Q: The target is a UPAR/Ly6 domain-containing protein from Anabas testudineus, possibly a single domain of it: MKTVILALLVLLVVNQSEGLRCRCGGKKICSSPIETCTRLADACGSIIITAGSMPSFSRGCVSSRDCMRMNYPGISSCHSCGFDLCN
The starting binder is a nanobody, numbered sequentially: QVQLAETGGGLVQPGGARTLSCAASESIFSIHDMGWYRQAPGKPRELVAEISRGGTTNYGDSLKGRFTISRDNAANTVNLQMNNLAPEDTALYYCNAKGWRDGSFQFYWGQGTQVTVSS

Here is the predicted structure of the unmutated complex.
Amino acid sequence: MKTVILALLVLLVVNQSEGLRCRCGGKKICSSPIETCTRLADACGSIIITAGSMPSFSRGCVSSRDCMRMNYPGISSCHSCGFDLCN
Amino acid sequence: QVQLAETGGGLVQPGGARTLSCAASESIFSIHDMGWYRQAPGKPRELVAEISRGGTTNYGDSLKGRFTISRDNAANTVNLQMNNLAPEDTALYYCNAKGWRDGSFQFYWGQGTQVTVSS
Repeated sequence: MKTVILALLVLLVVNQSEGLRCRCGGKKICSSPIETCTRLADACGSIIITAGSMPSFSRGCVSSRDCMRMNYPGISSCHSCGFDLCN
Repeated sequence: QVQLAETGGGLVQPGGARTLSCAASESIFSIHDMGWYRQAPGKPRELVAEISRGGTTNYGDSLKGRFTISRDNAANTVNLQMNNLAPEDTALYYCNAKGWRDGSFQFYWGQGTQVTVSS
């Protein structure tokens, strides 16, 4: 009885200890198609640079605050979200 | 705070030429794509030119042929040569640096340098 409850509590703690997981790709050079964010990156982001003749797409861990500062009409957009693999 | 320092703005006559320069720290310059954007009053900011770390260039659609971007890796500067300037080129010109670093995307602007083409 108590051993099963303790095992469930350990599983819950382990699952909560991992950082946010985000898809990584596009123009960003990634070691894996999924990356775990550092504590400085609180969101998953998708970034489109639309300016000029060669638009680019990338995605990965971002700061949500920095992402909000990257929205310039006709130049760039950043969308962020706060749950695993939401990008 | 990251600093991008633009120089070279000022008043120029129609048909004239001007070179803008943007200095950045080595840590910014060596990792980021560098570029120039401009914003005229009442208009959105638009790409003028950008150059990757590897030297690949990208120009705004209406500006090809008159403007040339280059990078000087020894001086940590990116330069914009502007030729045959016209009144419609009057704008605040911004240096830009962007790229992935330290597990996040970085996107920096300078304060801008004014170029005014007299009518």
Where do they meet?

A: The structures and binding effects described here are computed, not measured. The site spans target strands and loops. The binder's CDR3 covers target residues including I47, I49, S58 to G60, M70 and Y72, while its framework rests against the target's A51, Y72 and I75. CDR2 reaches the target's S53, and CDR1's D33 forms a salt bridge with the target's K27.

Q: One mutant combines N58Q and S104T. In CDR2, N58 hydrogen-bonds to the side chain and backbone of the target's S53; in CDR3, S104 grazes the target's C61, V62 and S63. What happens?

A: Predicted affinity increases, making this the best design so far. Q58 keeps only the backbone bond, while T104 gains a hydrogen bond to the target's S63 backbone. That bond may help, but neither change can be credited alone.

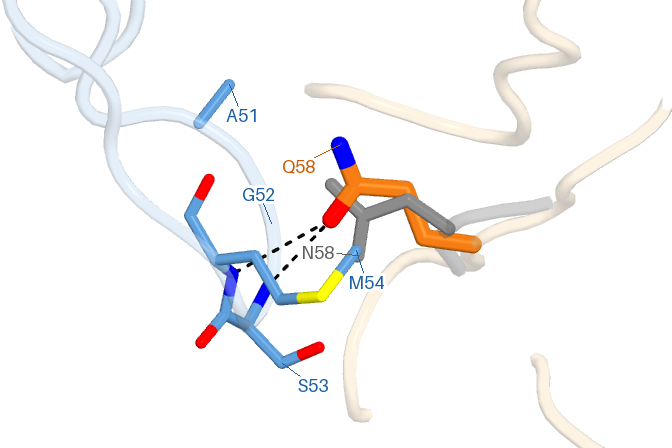
N58Q beside the target's A51 to M54, with the old side chain gray, the new one orange and target residues blue. The close-ups each come from a single predicted structure, whose polar contacts are dashed; the text counts only contacts that most of the models share.

Q: F105 in CDR3 lies against the target's I47 and M70. What does F105L do?

A: It sharply decreases predicted affinity. Leucine reaches the same residues, and the binder's G103 backbone gains a hydrogen bond to the target's K28, but W100 loses its bond to the target's S58 and its packing on R59 and V62. The aromatic ring may brace the surrounding loop.

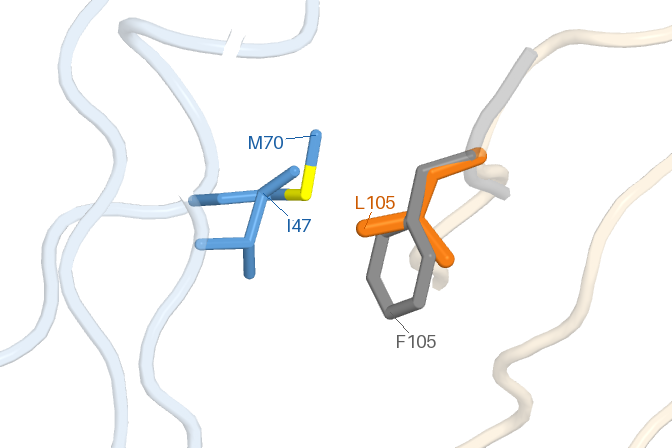
F105L with the target's I47 and M70.

Q: W100, also in CDR3, covers the target's K28, I47, S58, R59, G60 and V62, and hydrogen-bonds to S58. How does W100M fare?

A: Predicted affinity decreases greatly, and the complex cannot be modelled reliably. Flexible methionine probably cannot replace a broad, rigid ring that also donates a hydrogen bond.

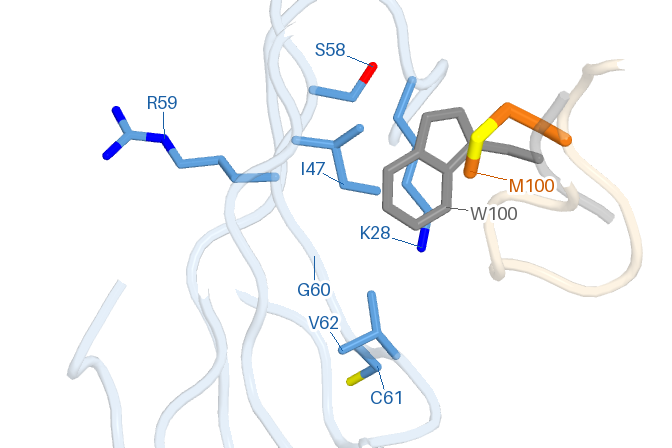
W100M with the target's K28, I47 and S58 to V62.

Q: T104 bonds to the target's S63 backbone. What about T104F?

A: Here predicted affinity decreases. Phenylalanine leans on the target's L40 and A41 but has no hydroxyl, and that packing apparently fails to repay the lost bond.

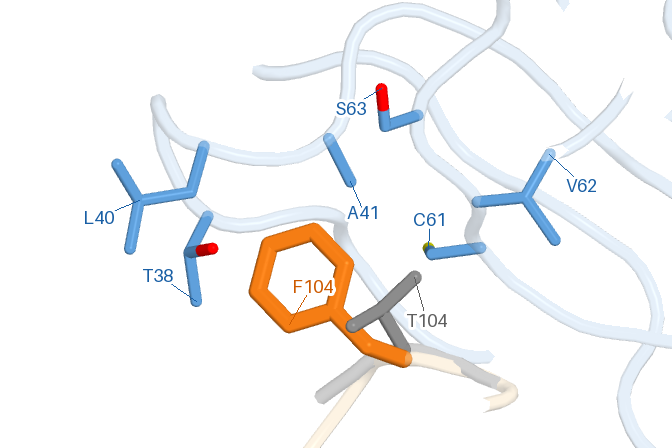
T104F with the target's T38, L40, A41 and C61 to S63.

Q: W100E puts an acid where tryptophan touches the target's K28 and R59. What follows?

A: A large decrease in predicted affinity, with no dependable binding arrangement. Despite the basic neighbours, charge seems a poor substitute for the ring's surface.

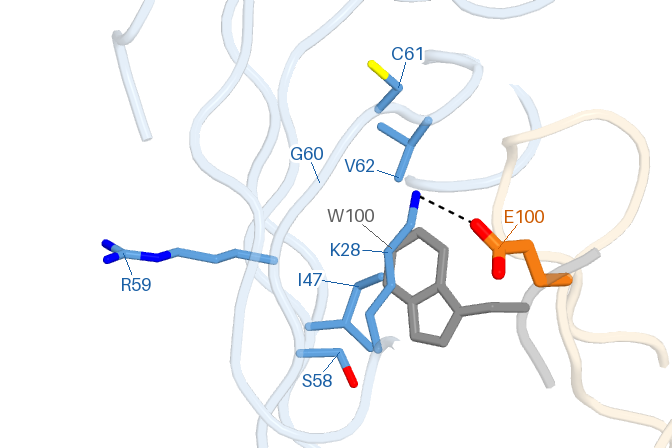
W100E with the target's K28, I47 and S58 to V62.

Q: Another mutant pairs T56P, at a CDR2 position without stable target contact, with W100F, at the tryptophan spanning the target's K28, I47 and nearby strand. And the result?

A: Predicted affinity decreases steeply. P56 stays out of contact, F100 touches only the target's K28 and S58, and T104 loses its hydrogen bond. The smaller ring, lacking a donor, is a plausible cause, though proline may contribute.

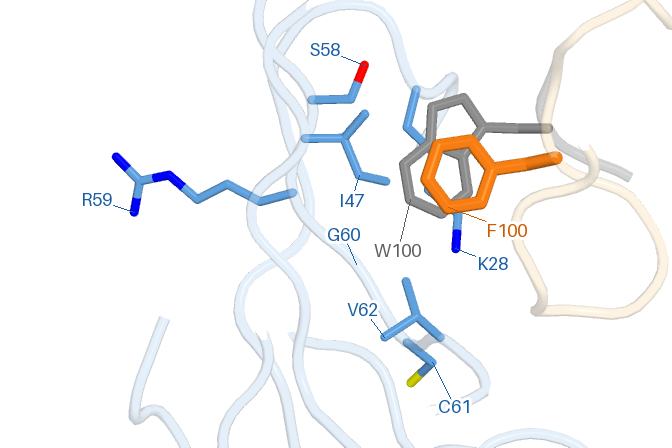
W100F with the target's K28, I47 and S58 to V62.

Q: D102 in CDR3 only brushes the target's T38 and L40. Does D102A matter?

A: Predicted affinity is about the same, so aspartate stays. Alanine brushes the same residues, suggesting the charge adds little.

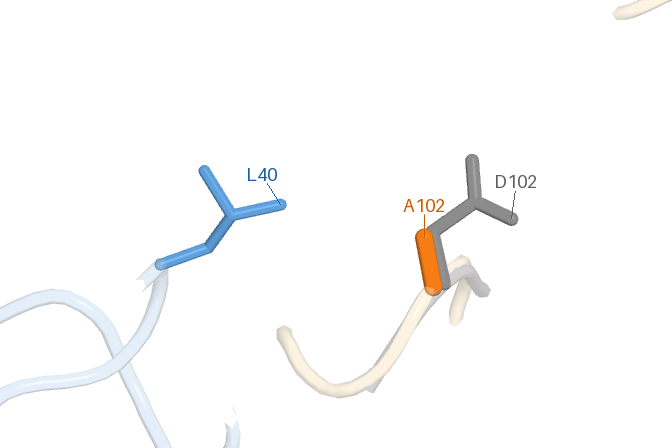
D102A near the target's L40.

Q: And D102E, lengthening the acid beside that target loop?

A: It leaves predicted affinity essentially unchanged and is not kept. The extra reach still gives only glancing contact with the target's T38 and L40.

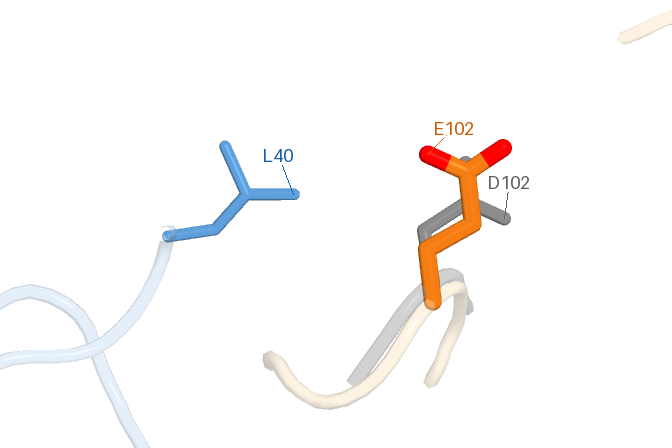
D102E near the target's L40.

Q: F107 in CDR3 nestles against the target's M70, Y72 and S76. What comes of F107A?

A: The change decreases predicted affinity. Alanine retains only M70, and the binder's framework W109 loses its hydrogen bond to the target's Y72. The ring probably both fills this patch and helps position the tyrosine.

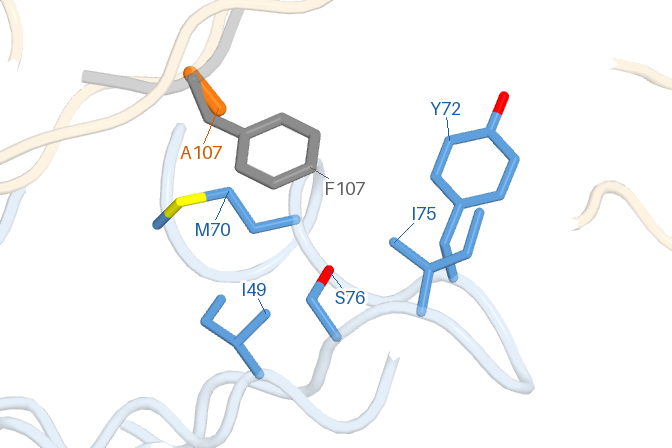
F107A with the target's I49, M70, Y72, I75 and S76.

Q: The binder's Q58 bonds to the target's S53 backbone. How about Q58D?

A: Predicted affinity increases, and this becomes the best design so far. Aspartate hydrogen-bonds to both the backbone and side chain of S53 and fits against the target's G52 and S53. A short carboxylate appears well matched to this loop's hydrogen-bond donors.

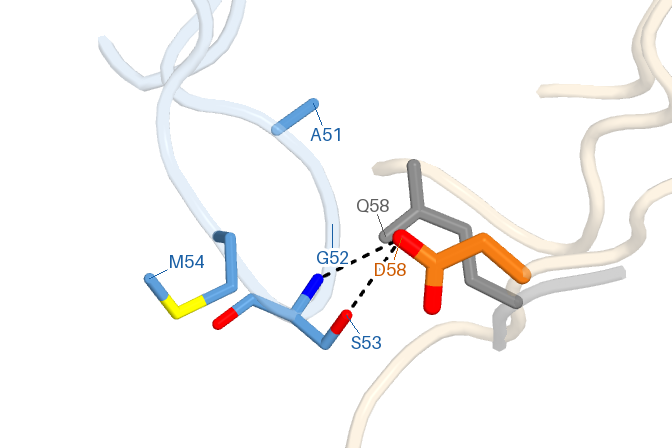
Q58D with the target's A51 to M54.

Q: K98 in CDR3 rests on the target's I49. What does K98R bring?

A: Little difference in predicted affinity, so lysine remains. Arginine also rests on I49, presumably because either side chain offers a hydrocarbon stem.

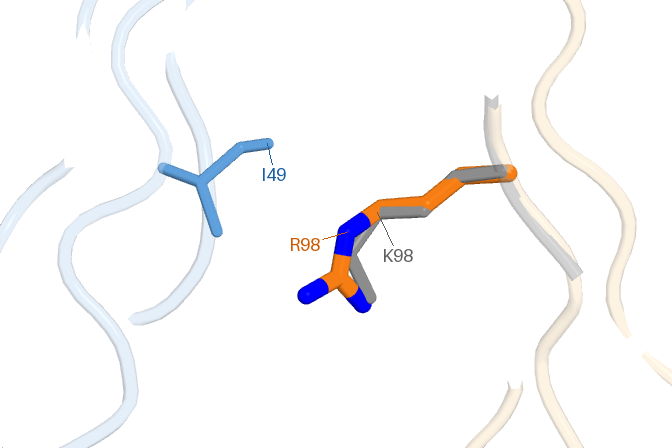
K98R with the target's I49.

Q: D58 holds the target's G52 and S53 through packing and hydrogen bonds. What happens with D58L?

A: With leucine, predicted affinity decreases. It touches only G52, and its nonpolar side chain cannot bond to S53, which likely explains the loss.

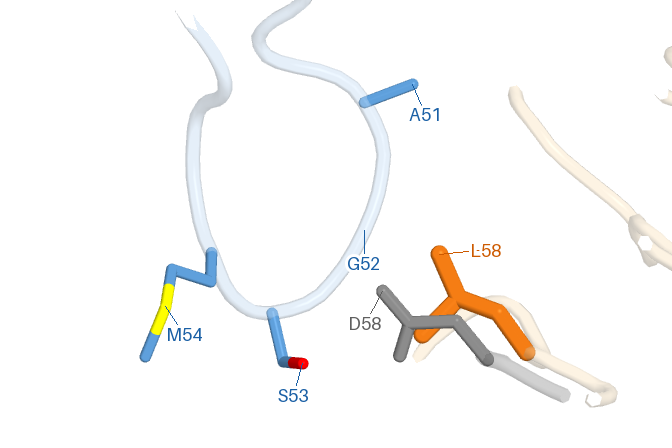
D58L with the target's A51 to M54.

Q: What about D102T, where aspartate skims the target's T38 and L40?

A: Predicted affinity holds roughly steady, and the change is dropped. Threonine just skims L40, again suggesting a tolerant position at the edge of the interface.

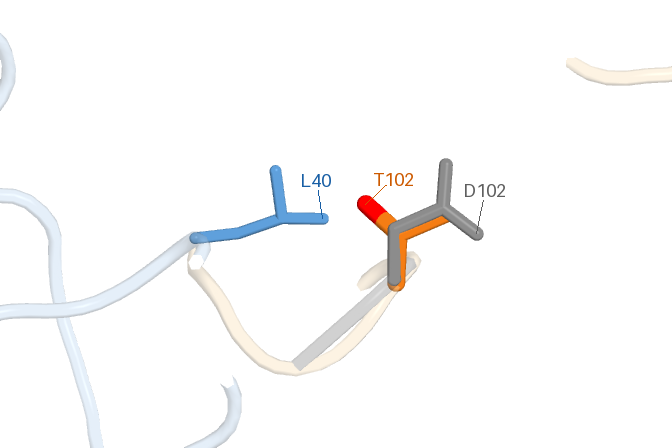
D102T near the target's L40.

Q: H32 in CDR1 has no lasting contact with the target. How does H32P do?

A: Predicted affinity increases greatly, giving a new best design so far. Proline makes no lasting contact either, so contacts do not explain the gain. It might stiffen CDR1 in a favorable shape, but that is conjecture.

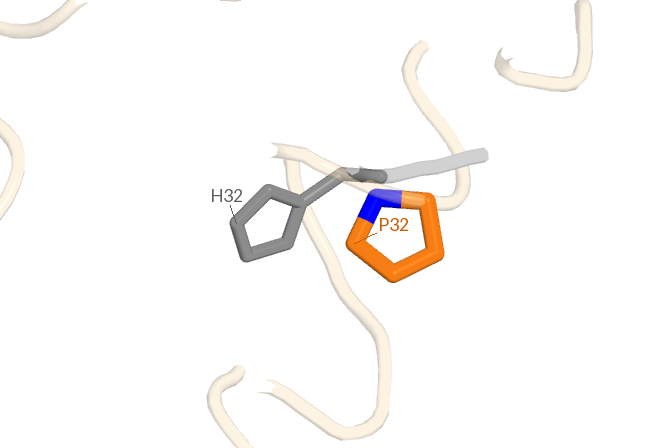
H32P, with no target residue near enough to be drawn.

Q: With P32 in place, D58N swaps the acid bonded to the target's S53 for an amide. What is the effect?

A: A decrease in predicted affinity. Asparagine only grazes the target's A51, G52 and S53. A charged acceptor may hold this loop more firmly, although asparagine did bond to S53 in the starting design, so its fit seems to depend on context.

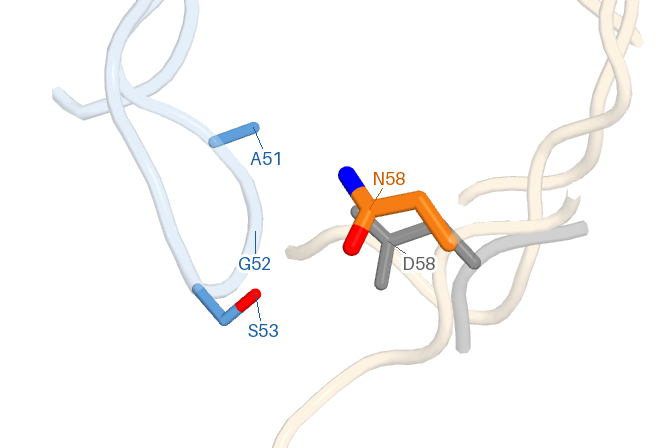
D58N with the target's A51, G52 and S53.

Q: W100G removes the side chain lying across the target's K28, I47 and S58 strand. How does that mutant fare?

A: Its predicted affinity decreases sharply. Glycine makes no stable contact, T104 loses its hydrogen bond, and W109 loses its packing on the target's I75. The binder's Q106 and F107 pick up the target's D66 and I49 respectively, suggesting that the loop shifts without its anchor.

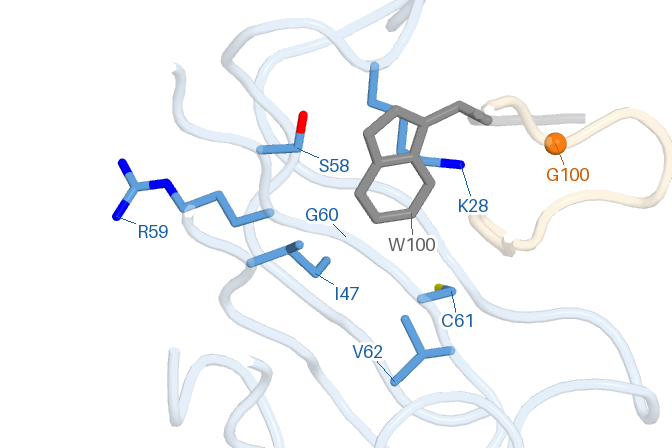
W100G with the target's K28, I47 and S58 to V62.

Q: F105 still sits on the target's I47 and M70. What does F105L do now that the binder carries P32 and D58?

A: Predicted affinity again decreases greatly. Leucine touches the target's I47, V62 and M70, and the binder's R45 gains packing and a hydrogen bond with the target's Y72. However, T104 and W109 lose their hydrogen bonds, and F107 loses the target's S76. The disruption differs from before, but again suggests that phenylalanine supports its neighbours.

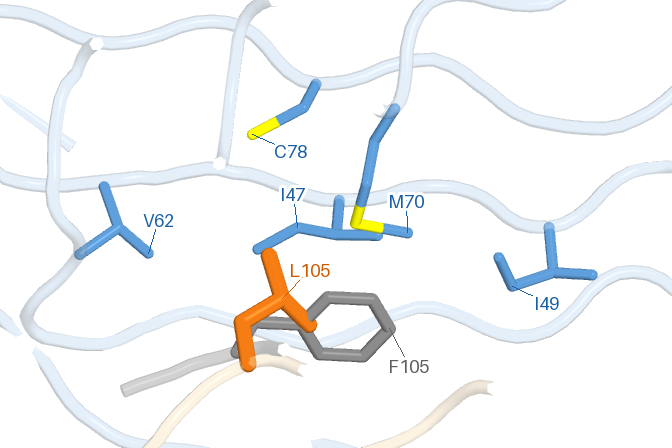
F105L with the target's I47, I49, V62, M70 and C78.

Q: Which design is best overall?

A: The one carrying H32P, N58D and S104T relative to the start. Its predicted affinity is far higher, and its interface is modelled with confidence: QVQLAETGGGLVQPGGARTLSCAASESIFSIPDMGWYRQAPGKPRELVAEISRGGTTDYGDSLKGRFTISRDNAANTVNLQMNNLAPEDTALYYCNAKGWRDGTFQFYWGQGTQVTVSS

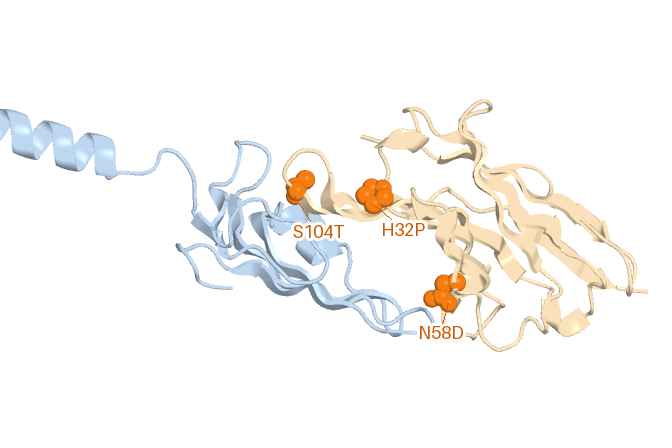
The final complex, with the target pale blue, the binder pale orange and side chains that differ from the start as orange spheres.

Q: What does this target want from a binder?

A: The predictions favor an aromatic CDR3 core: W100 across the target's K28, I47 and S58 strand, F105 on I47 and M70, and F107 on M70, Y72 and S76. The binder's framework residues Y37, R45, L47 and W109 cover the target's A51, Y72 and I75, though no mutant tests them.

Around that core, the predictions favor aspartate at binder position 58 for the target's S53, threonine at 104 for the S63 backbone, and proline at 32, for reasons that remain uncertain. Position 98 accepts lysine or arginine, and 102 tolerates every substitution tried. They weigh against shrinking or replacing the CDR3 aromatics, exchanging the acid at 58 for an amide or leucine, and trading the hydroxyl at 104 for a bulky ring.